The target is a DUF6455 domain-containing protein from Paracoccaceae.

Target sequence, possibly a single domain: MDGGGGRIDRTERHFWLTRSMARVMGVNLMRAMEQGLLSPEDYGEMVARCQAGKCHEICQLWLARQTGVAAKAPDHCLHRDVLDRLRGS

Starting minibinder: HRRLRLLKRKKRILKKLVKILKKFENDGPDAHAKSYNSPKVKKYVKKIGSILRMLQFVKKELAN

Here is the predicted structure of the unmutated complex.
């Protein structure tokens, strides 16, 4: 991921990062919405919050290092509490 | 009047979001990739991003 040519839209980037973080934590956000544990508006807010954060580079590096399901979300992730709650479901 | 239109639009956008996310998660092995290098995944990500940008805009308008 670079900061120059071939730029990705910020919303697209943070959608992917949010989804990837959930997957690494063993959380399927779509299933959580089907179960009523996460509203579609809450989902959209997760992505928006991720976009407002200044952690995309550290997040990309952390995700690249993961093999298998992570035991807990990293300290940089704004979704720690939500993902922990959904994981325990 | 304007607020009601925005709330109805938000509702439609959220329904659209659920539909595309369900289709993306169900449509096969490319949805499980660690990166979105596949053209099919990129296409989904572009559509989902567009829907999310519209949602963010409408929510901003409702907050004003």
């Amino acid at each position: 991921m670079d900061g120059g040519g071939g730029r990705i839209d910020r919303t697209e980037r943070h959608f992917w990062l949010t989804r990837s973080m959930a997957r690494v934590m063993g959380v399927n956000l779509m299933r959580a919405m089907e179960q009523g544990l996460l509203s579609p508006e809450d989902y959209g807010e997760m992505v928006a919050r991720c976009q407002a954060g200044k952690c995309h580079e550290i997040c990309q590096l952390w995700l690249a290092r993961q093999t298998g399901v992570a035991a807990k979300a990293p300290d940089h992730c704004l979704h720690r509490d939500v993902l922990d709650r959904l994981r325990g479901s | 009047h304007r607020r009601l239109r925005l709330l109805k639009r938000k509702k439609r956008i959220l329904k659209k979001l659920v539909k595309i996310l369900k289709k993306f998660e169900n449509d096969g092995p490319d949805a499980h990739a660690k990166s979105y290098n596949s053209p099919k995944v990129k296409k989904y990500v572009k559509k989902i991003g567009s829907i999310l940008r519209m949602l963010q805009f409408v929510k901003k308008e409702l907050a004003n």

Every structure and binding outcome here is a computational prediction, not a measurement.

## Variant 1: position 18

Q: If the binder carries p.Val18Leu, does its predicted binding get stronger?

A: No, it stays about the same. In the binder's first helix, Val18 rests against target Pro40, and the longer leucine also reaches Met30 and Met33. Binder Gln56, meanwhile, loses touch with target Ala48. The added hydrophobic contact brings no net gain, so the starting design remains the baseline.

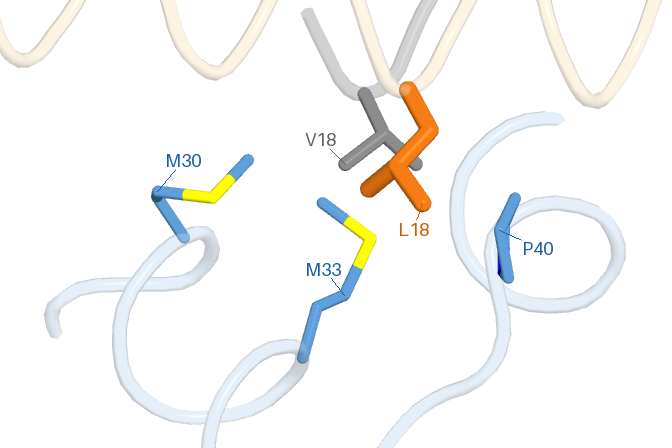
p.Val18Leu near target Met30, Met33 and Pro40, with the old side chain gray, the new one orange and target residues blue. Each close-up shows one of several predicted models, with close polar atoms joined by dashes; the description keeps to bonds found in a majority of the models.

## Variant 2: positions 52 and 56

Q: Does p.Leu52Phe + p.Gln56Leu disrupt predicted binding?

A: Yes, severely, and the pair is dropped. In the binder's third helix, Phe52 keeps leucine's contacts with target Phe15 and Val47 but trades Thr11 for Tyr43 and Gly44. Leu56 still meets target Ala48 but cannot make glutamine's hydrogen bond to Gln51. Salt bridges from binder Arg53 and Lys59 to target Glu12 and Glu41, respectively, also vanish. The bulky ring may displace the helix, though either substitution could be responsible.

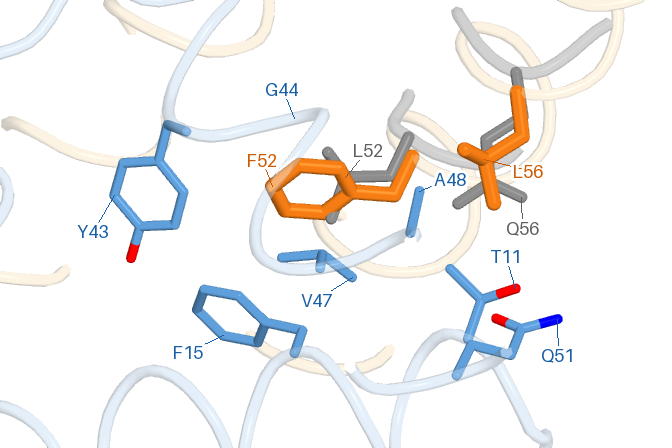
p.Leu52Phe + p.Gln56Leu with target Thr11, Phe15, Tyr43, Gly44, Val47, Ala48 and Gln51.

## Variant 3: position 28

Q: Is p.Gly28Gln predicted to be a better binder, a worse one or equivalent?

A: Better, and it becomes the baseline. Gly28, in the loop after the binder's first helix, has no lasting target contact, and glutamine only grazes target Arg19. However, binder Glu25 gains a salt bridge to target Arg23. The benefit may be indirect, with the loop steadier once its flexible glycine is replaced.

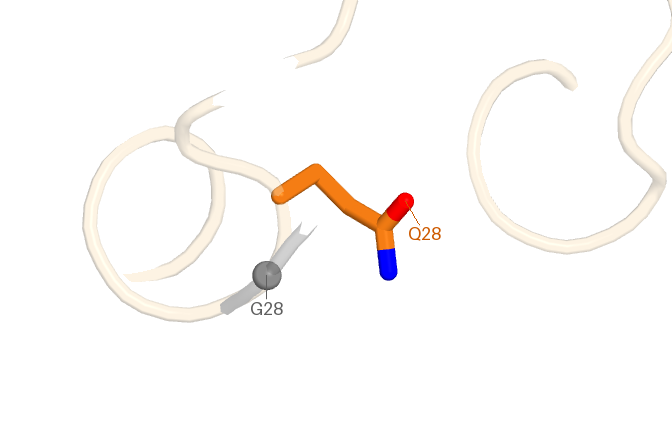
p.Gly28Gln, with no target residue near enough to draw.

## Variant 4: position 21

Q: With p.Leu21Val, is the binder expected to hold the target more tightly?

A: No, about as tightly as the baseline, which stands. In the first helix, the smaller valine keeps target Tyr43 but exchanges Phe15 for Met30. Binder Leu17 now meets target Tyr43, and binder Glu25 lies against target Arg19, perhaps compensating for the lost bulk.

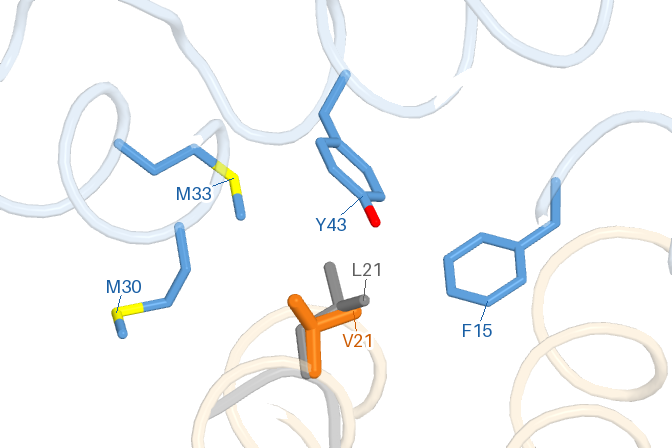
p.Leu21Val among target Phe15, Met30, Met33 and Tyr43.

## Variant 5: position 28

Q: Does p.Gln28Phe upset binding in the model?

A: No, binding looks undisturbed, and Gln28 stays. Where glutamine brushes target Arg19, Phe28 makes a backbone hydrogen bond to it. Binder Glu25, Asp30 and His32 gain contacts with target Asn28, Arg23 and Ser20, respectively, without net benefit. That such different side chains perform alike suggests that what matters here is replacing glycine.

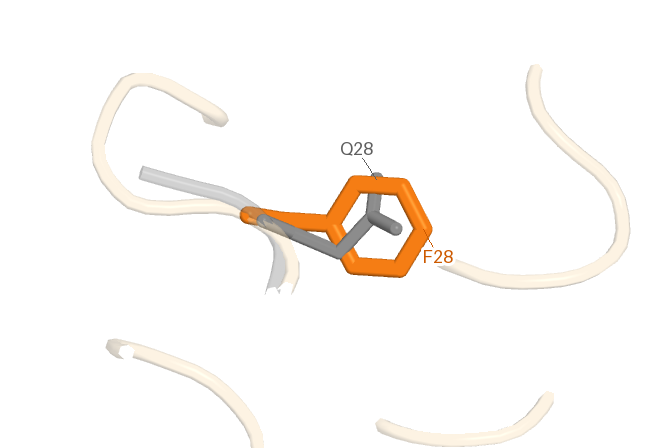
p.Gln28Phe, with no target residue within drawing range.

## Variant 6: positions 32 and 52

Q: How does p.His32Val + p.Leu52Lys fare in prediction: better, worse or equivalent?

A: Far worse, and it is discarded. The binder has no reliable placement, so its new contacts are unknown. In the baseline, the binder's loop residue His32 only skims target Trp16 and Arg19, while Leu52 nestles against target Thr11, Phe15 and Val47. Burying a charge in that largely nonpolar patch is the likelier problem, but neither substitution is tested alone.

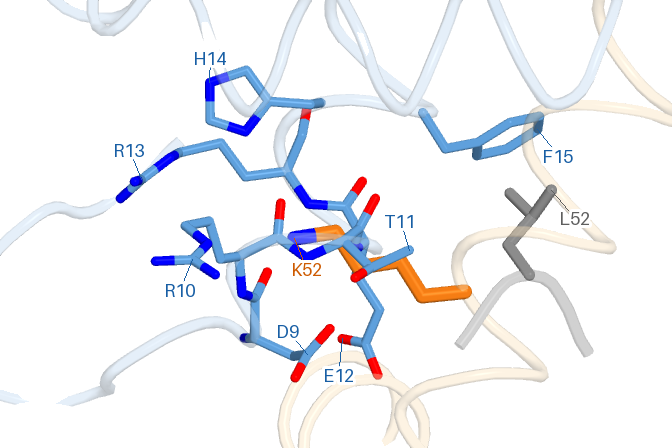
p.Leu52Lys laid onto the earlier design's pose, with target residues Asp9 through Phe15.

## Variant 7: position 18

Q: If the binder carries p.Val18Met, does modelled binding strengthen?

A: No, it stays about level, and Val18 is kept. Like leucine, methionine adds target Met30 and Met33 to valine's contact with Pro40. All three hydrophobic side chains seem adequate here.

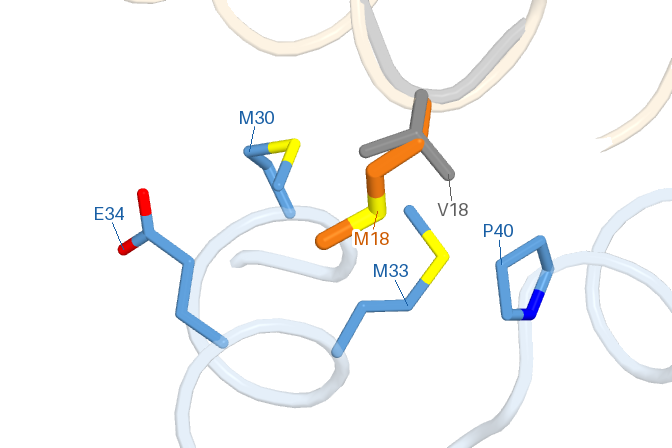
p.Val18Met beside target Met30, Met33, Glu34 and Pro40.

## Variant 8: position 10

Q: Is p.Lys10Glu expected to disrupt binding?

A: No, it looks undisturbed, and the baseline is unchanged. Lys10, in the binder's first helix, forms a salt bridge with target Glu41, whereas glutamate puts two negative charges close together. The contacts do not explain this tolerance, though water may screen the repulsion.

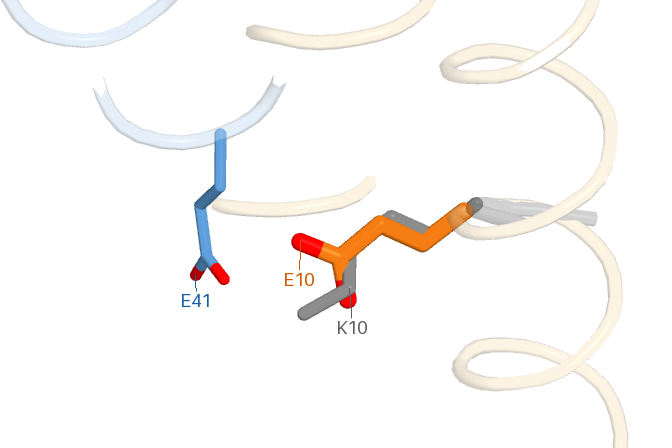
p.Lys10Glu next to target Glu41.

## Variant 9: position 26

Q: Is the prediction for p.Asn26Ser better, worse or equivalent?

A: Equivalent, so Asn26 remains. At this end of the binder's first helix, neither polar side chain makes a persistent target contact, leaving little to gain or lose.

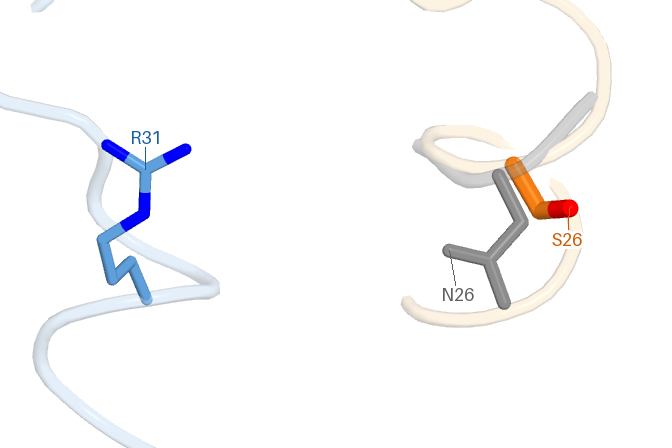
p.Asn26Ser with target Arg31.

## Variant 10: position 55

Q: Would p.Leu55Lys strengthen predicted binding?

A: No, it weakens instead, and Leu55 stays. This third-helix leucine only brushes target Gly44. Lysine lies against Gly44 and Glu41 and forms salt bridges with Glu41 and Glu45. But binder Lys59 loses its own bridge to target Glu41, binder Gln56 its hydrogen bond to target Gln51, and binder Tyr36 its contact with target Ile8. The new lysine may compete for acids that are already paired, unsettling the wider interface.

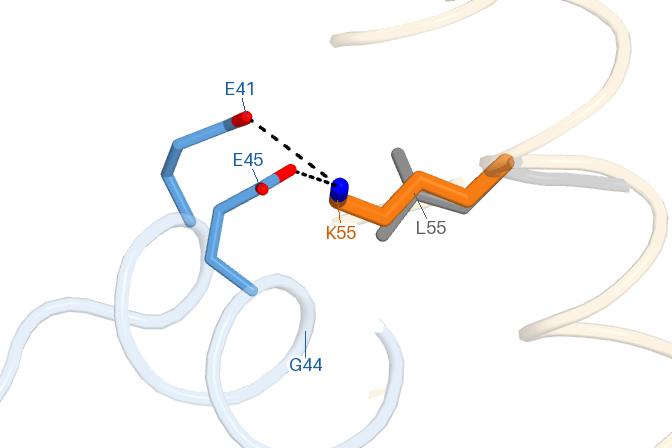
p.Leu55Lys facing target Glu41, Gly44 and Glu45.

## Variant 11: positions 31 and 56

Q: Does p.Ala31Ser + p.Gln56Asn disrupt modelled binding?

A: Yes, binding suffers, and neither is kept. In the binder's loop, Ala31 makes a backbone hydrogen bond to target Arg19, while serine merely grazes Arg23. Asn56, one carbon shorter than glutamine, loses the hydrogen bond to target Gln51 and only skims it, Thr11 and Ala48. Binder Lys59 also loses its bridge to target Glu41. The missing hydrogen bonds are a plausible cause, but their effects cannot be separated.

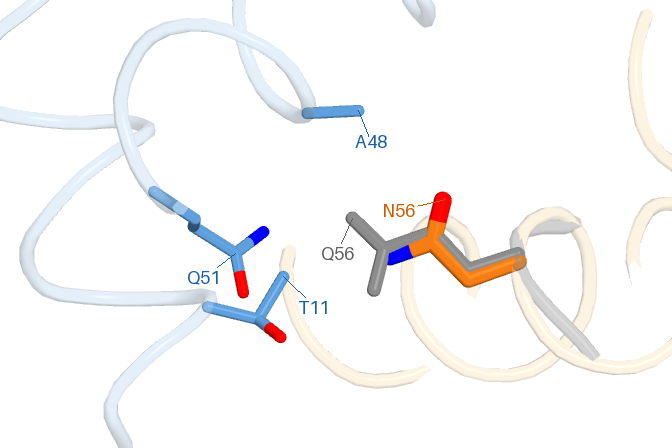
p.Gln56Asn near target Thr11, Ala48 and Gln51.

## Variant 12: positions 33 and 38

Q: Evaluate the prediction for p.Ala33Phe + p.Ser38Arg: better, worse or equivalent?

A: Better, and both enter the baseline. In the binder's second helix, Ala33 scarcely reaches target Trp16. Phenylalanine spreads across target Met1, Trp16, Ser20, Gln60, Leu63 and Ala64 and makes a backbone hydrogen bond to Trp16. Loop position 38 has no stable target contact as serine or arginine. A ring covering a largely hydrophobic patch is the probable explanation, although the pairing leaves that unproven.

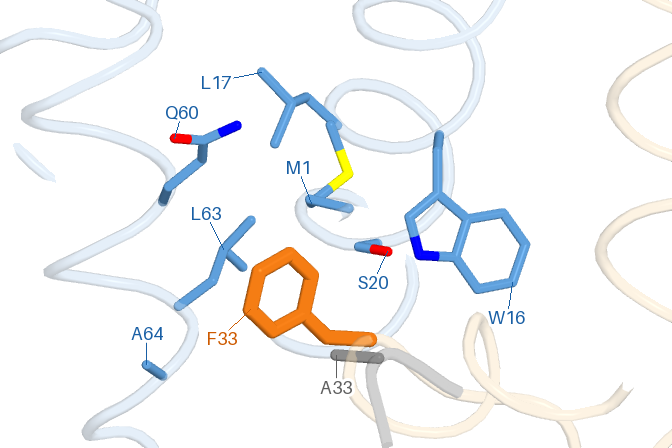
p.Ala33Phe amid target Met1, Trp16, Leu17, Ser20, Gln60, Leu63 and Ala64.

## Variant 13: position 33

Q: If the binder carries p.Phe33Tyr, does computed binding get stronger?

A: No, it stays about the same, and Phe33 is retained. Tyrosine preserves the backbone hydrogen bond and the contacts with target Trp16, Ser20, Leu63 and Ala64, but loses Met1 and Gln60. The shared aromatic ring appears to matter more than those two contacts.

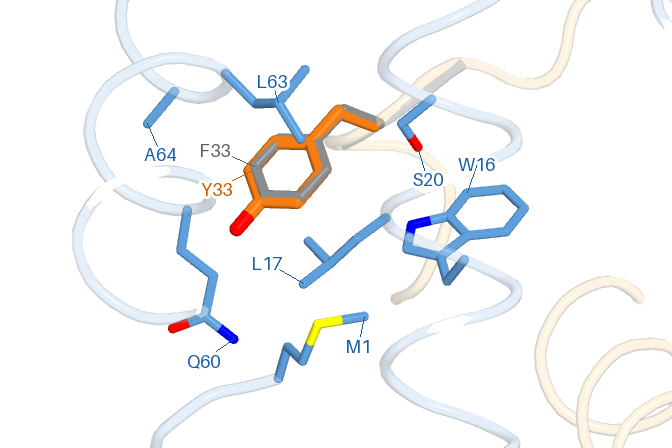
p.Phe33Tyr with target Met1, Trp16, Leu17, Ser20, Gln60, Leu63 and Ala64.

## Variant 14: positions 21 and 22

Q: Would p.Leu21Phe + p.Lys22Ile harm predicted binding?

A: No, it looks much the same, so the baseline holds. Phe21 adds target Leu29, Met30 and Met33 to leucine's contacts with Phe15 and Tyr43. Ile22 leans on target Met30, as lysine does. Binder Leu17 gains target Tyr43, while binder Lys59 sits less snugly against target Glu41. This hydrophobic surface seems to accept extra bulk without rewarding it.

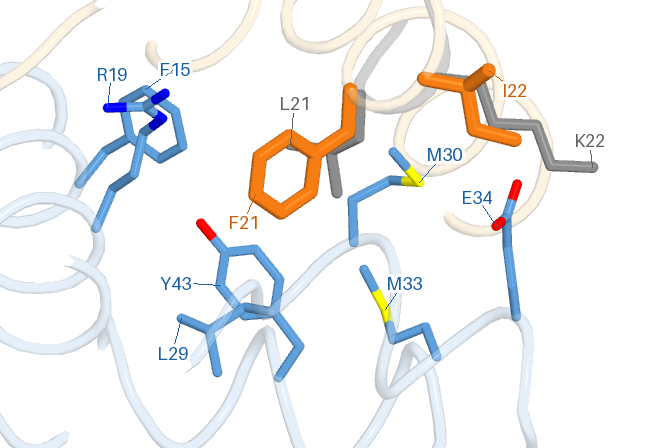
p.Leu21Phe + p.Lys22Ile with target Phe15, Arg19, Leu29, Met30, Met33, Glu34 and Tyr43.

## Variant 15: position 59

Q: Is p.Lys59Arg modelled as a better, worse or equivalent binder?

A: Equivalent, and Lys59 stays. Late in the third helix, lysine forms salt bridges with target Glu41 and Glu45, while arginine keeps only Glu45. Losing the Glu41 bridge is therefore unlikely, alone, to explain variants 2, 10 and 11.

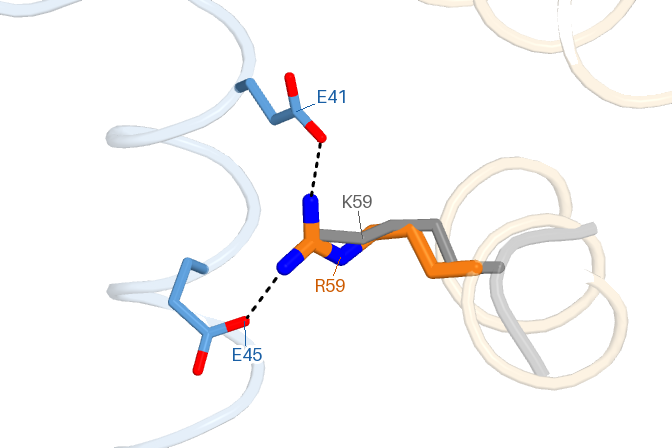
p.Lys59Arg beside target Glu41 and Glu45.

## Variant 16: position 42

Q: Does p.Lys42His make predicted binding stronger?

A: No, it hardly changes, and the baseline stands. Lys42, early in the binder's third helix, only grazes target Asp2, and histidine makes no lasting contact. So faint an interaction probably contributes little.

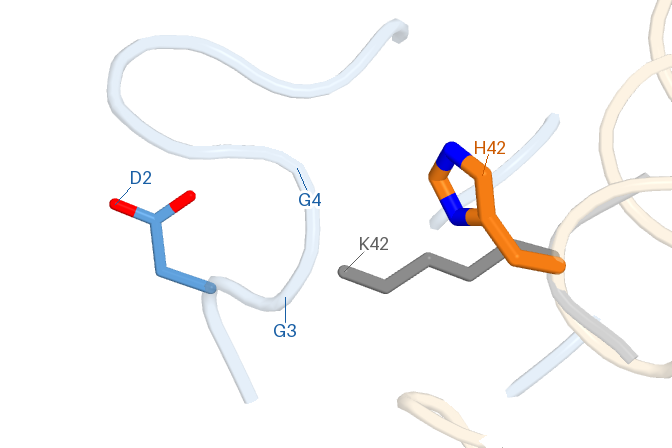
p.Lys42His near target Asp2, Gly3 and Gly4.

## Variant 17: positions 33 and 51

Q: Is p.Phe33Ala + p.Ile51Leu predicted to disrupt binding?

A: Yes, binding weakens, and the pair is dropped. Alanine gives up the whole patch around target Trp16, Leu63 and Ala64 and only brushes Arg23. Third-helix position 51 has no steady target contact with either side chain, and binder Gln56 regains target Ala48. Because Arg38 is still present, this supports the ring as the source of variant 12's gain, though Leu51 could affect the binder's own fold.

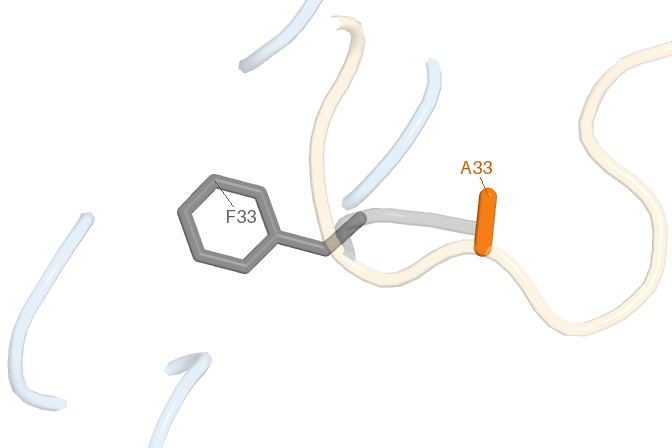
p.Phe33Ala with the old binder laid onto the new pose and no target residue close enough to draw.

## Variant 18: position 21

Q: Evaluate p.Leu21Tyr: is predicted binding better, worse or equivalent?

A: Equivalent, so Leu21 stays. Tyrosine keeps target Phe15 and Tyr43 and adds Met30 and Met33. Binder Leu17 and Val18 gain target Tyr43 and Met30, respectively, and binder Lys22 forms a salt bridge with target Glu34, while binder Lys59 loosens against target Glu41. Position 21 appears to tolerate hydrophobic side chains of widely differing size.

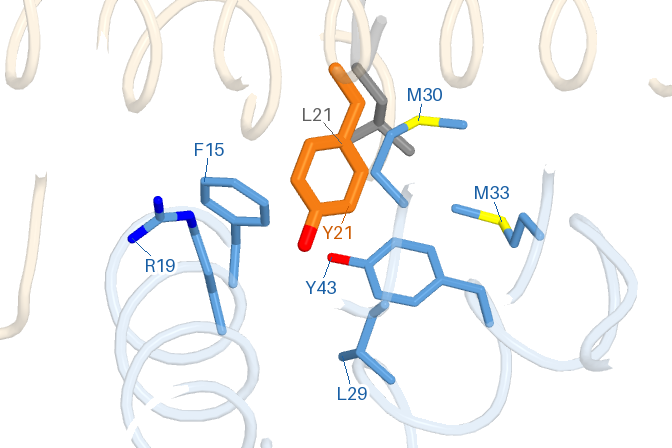
p.Leu21Tyr among target Phe15, Arg19, Leu29, Met30, Met33 and Tyr43.

## What the predictions favor

The best design is variant 12, carrying p.Gly28Gln + p.Ala33Phe + p.Ser38Arg. It is predicted, with a confidently modelled interface, to bind far better than the starting design.

Final sequence: HRRLRLLKRKKRILKKLVKILKKFENDQPDAHFKSYNRPKVKKYVKKIGSILRMLQFVKKELAN

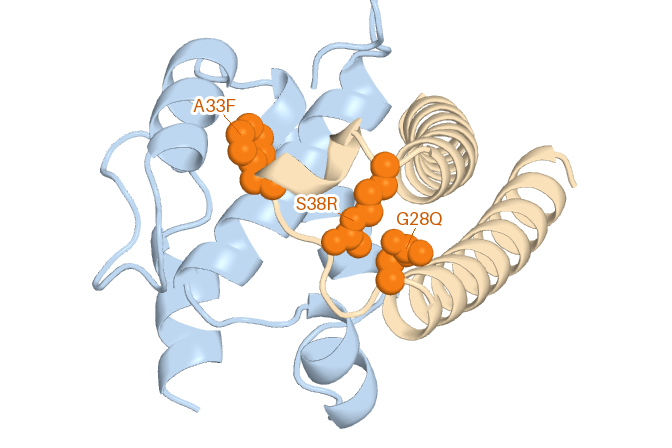
The final complex, with the target pale blue, the binder pale orange and side chains that differ from the start as orange spheres.

The predictions favor hydrophobic cover for target Phe15 and Trp16. Binder Leu21, Phe24, Tyr36, Val41, Val45, Ile48 and Leu52 supply it, though most are never varied. They also favor phenylalanine or tyrosine at binder position 33, against target Trp16, Leu63 and Ala64, and glutamine or phenylalanine over glycine at 28. Binder positions 18 and 21 accept a range of hydrophobic side chains, with no predicted gain from extra size.

Around this core, binder Glu25 pairs with target Arg19 and Arg23, binder Arg53 with target Asp9 and Glu12, and binder Lys59 with target Glu41 and Glu45. The salt bridges to Glu41 appear individually dispensable.

The third helix looks least forgiving. The predictions favor keeping binder Leu52, and Gln56 with its hydrogen bond to target Gln51, although both are changed only in paired substitutions. They argue against charge or an aromatic ring at 52, lysine at 55 and alanine at 33, and against any new contact that costs the binder several existing ones.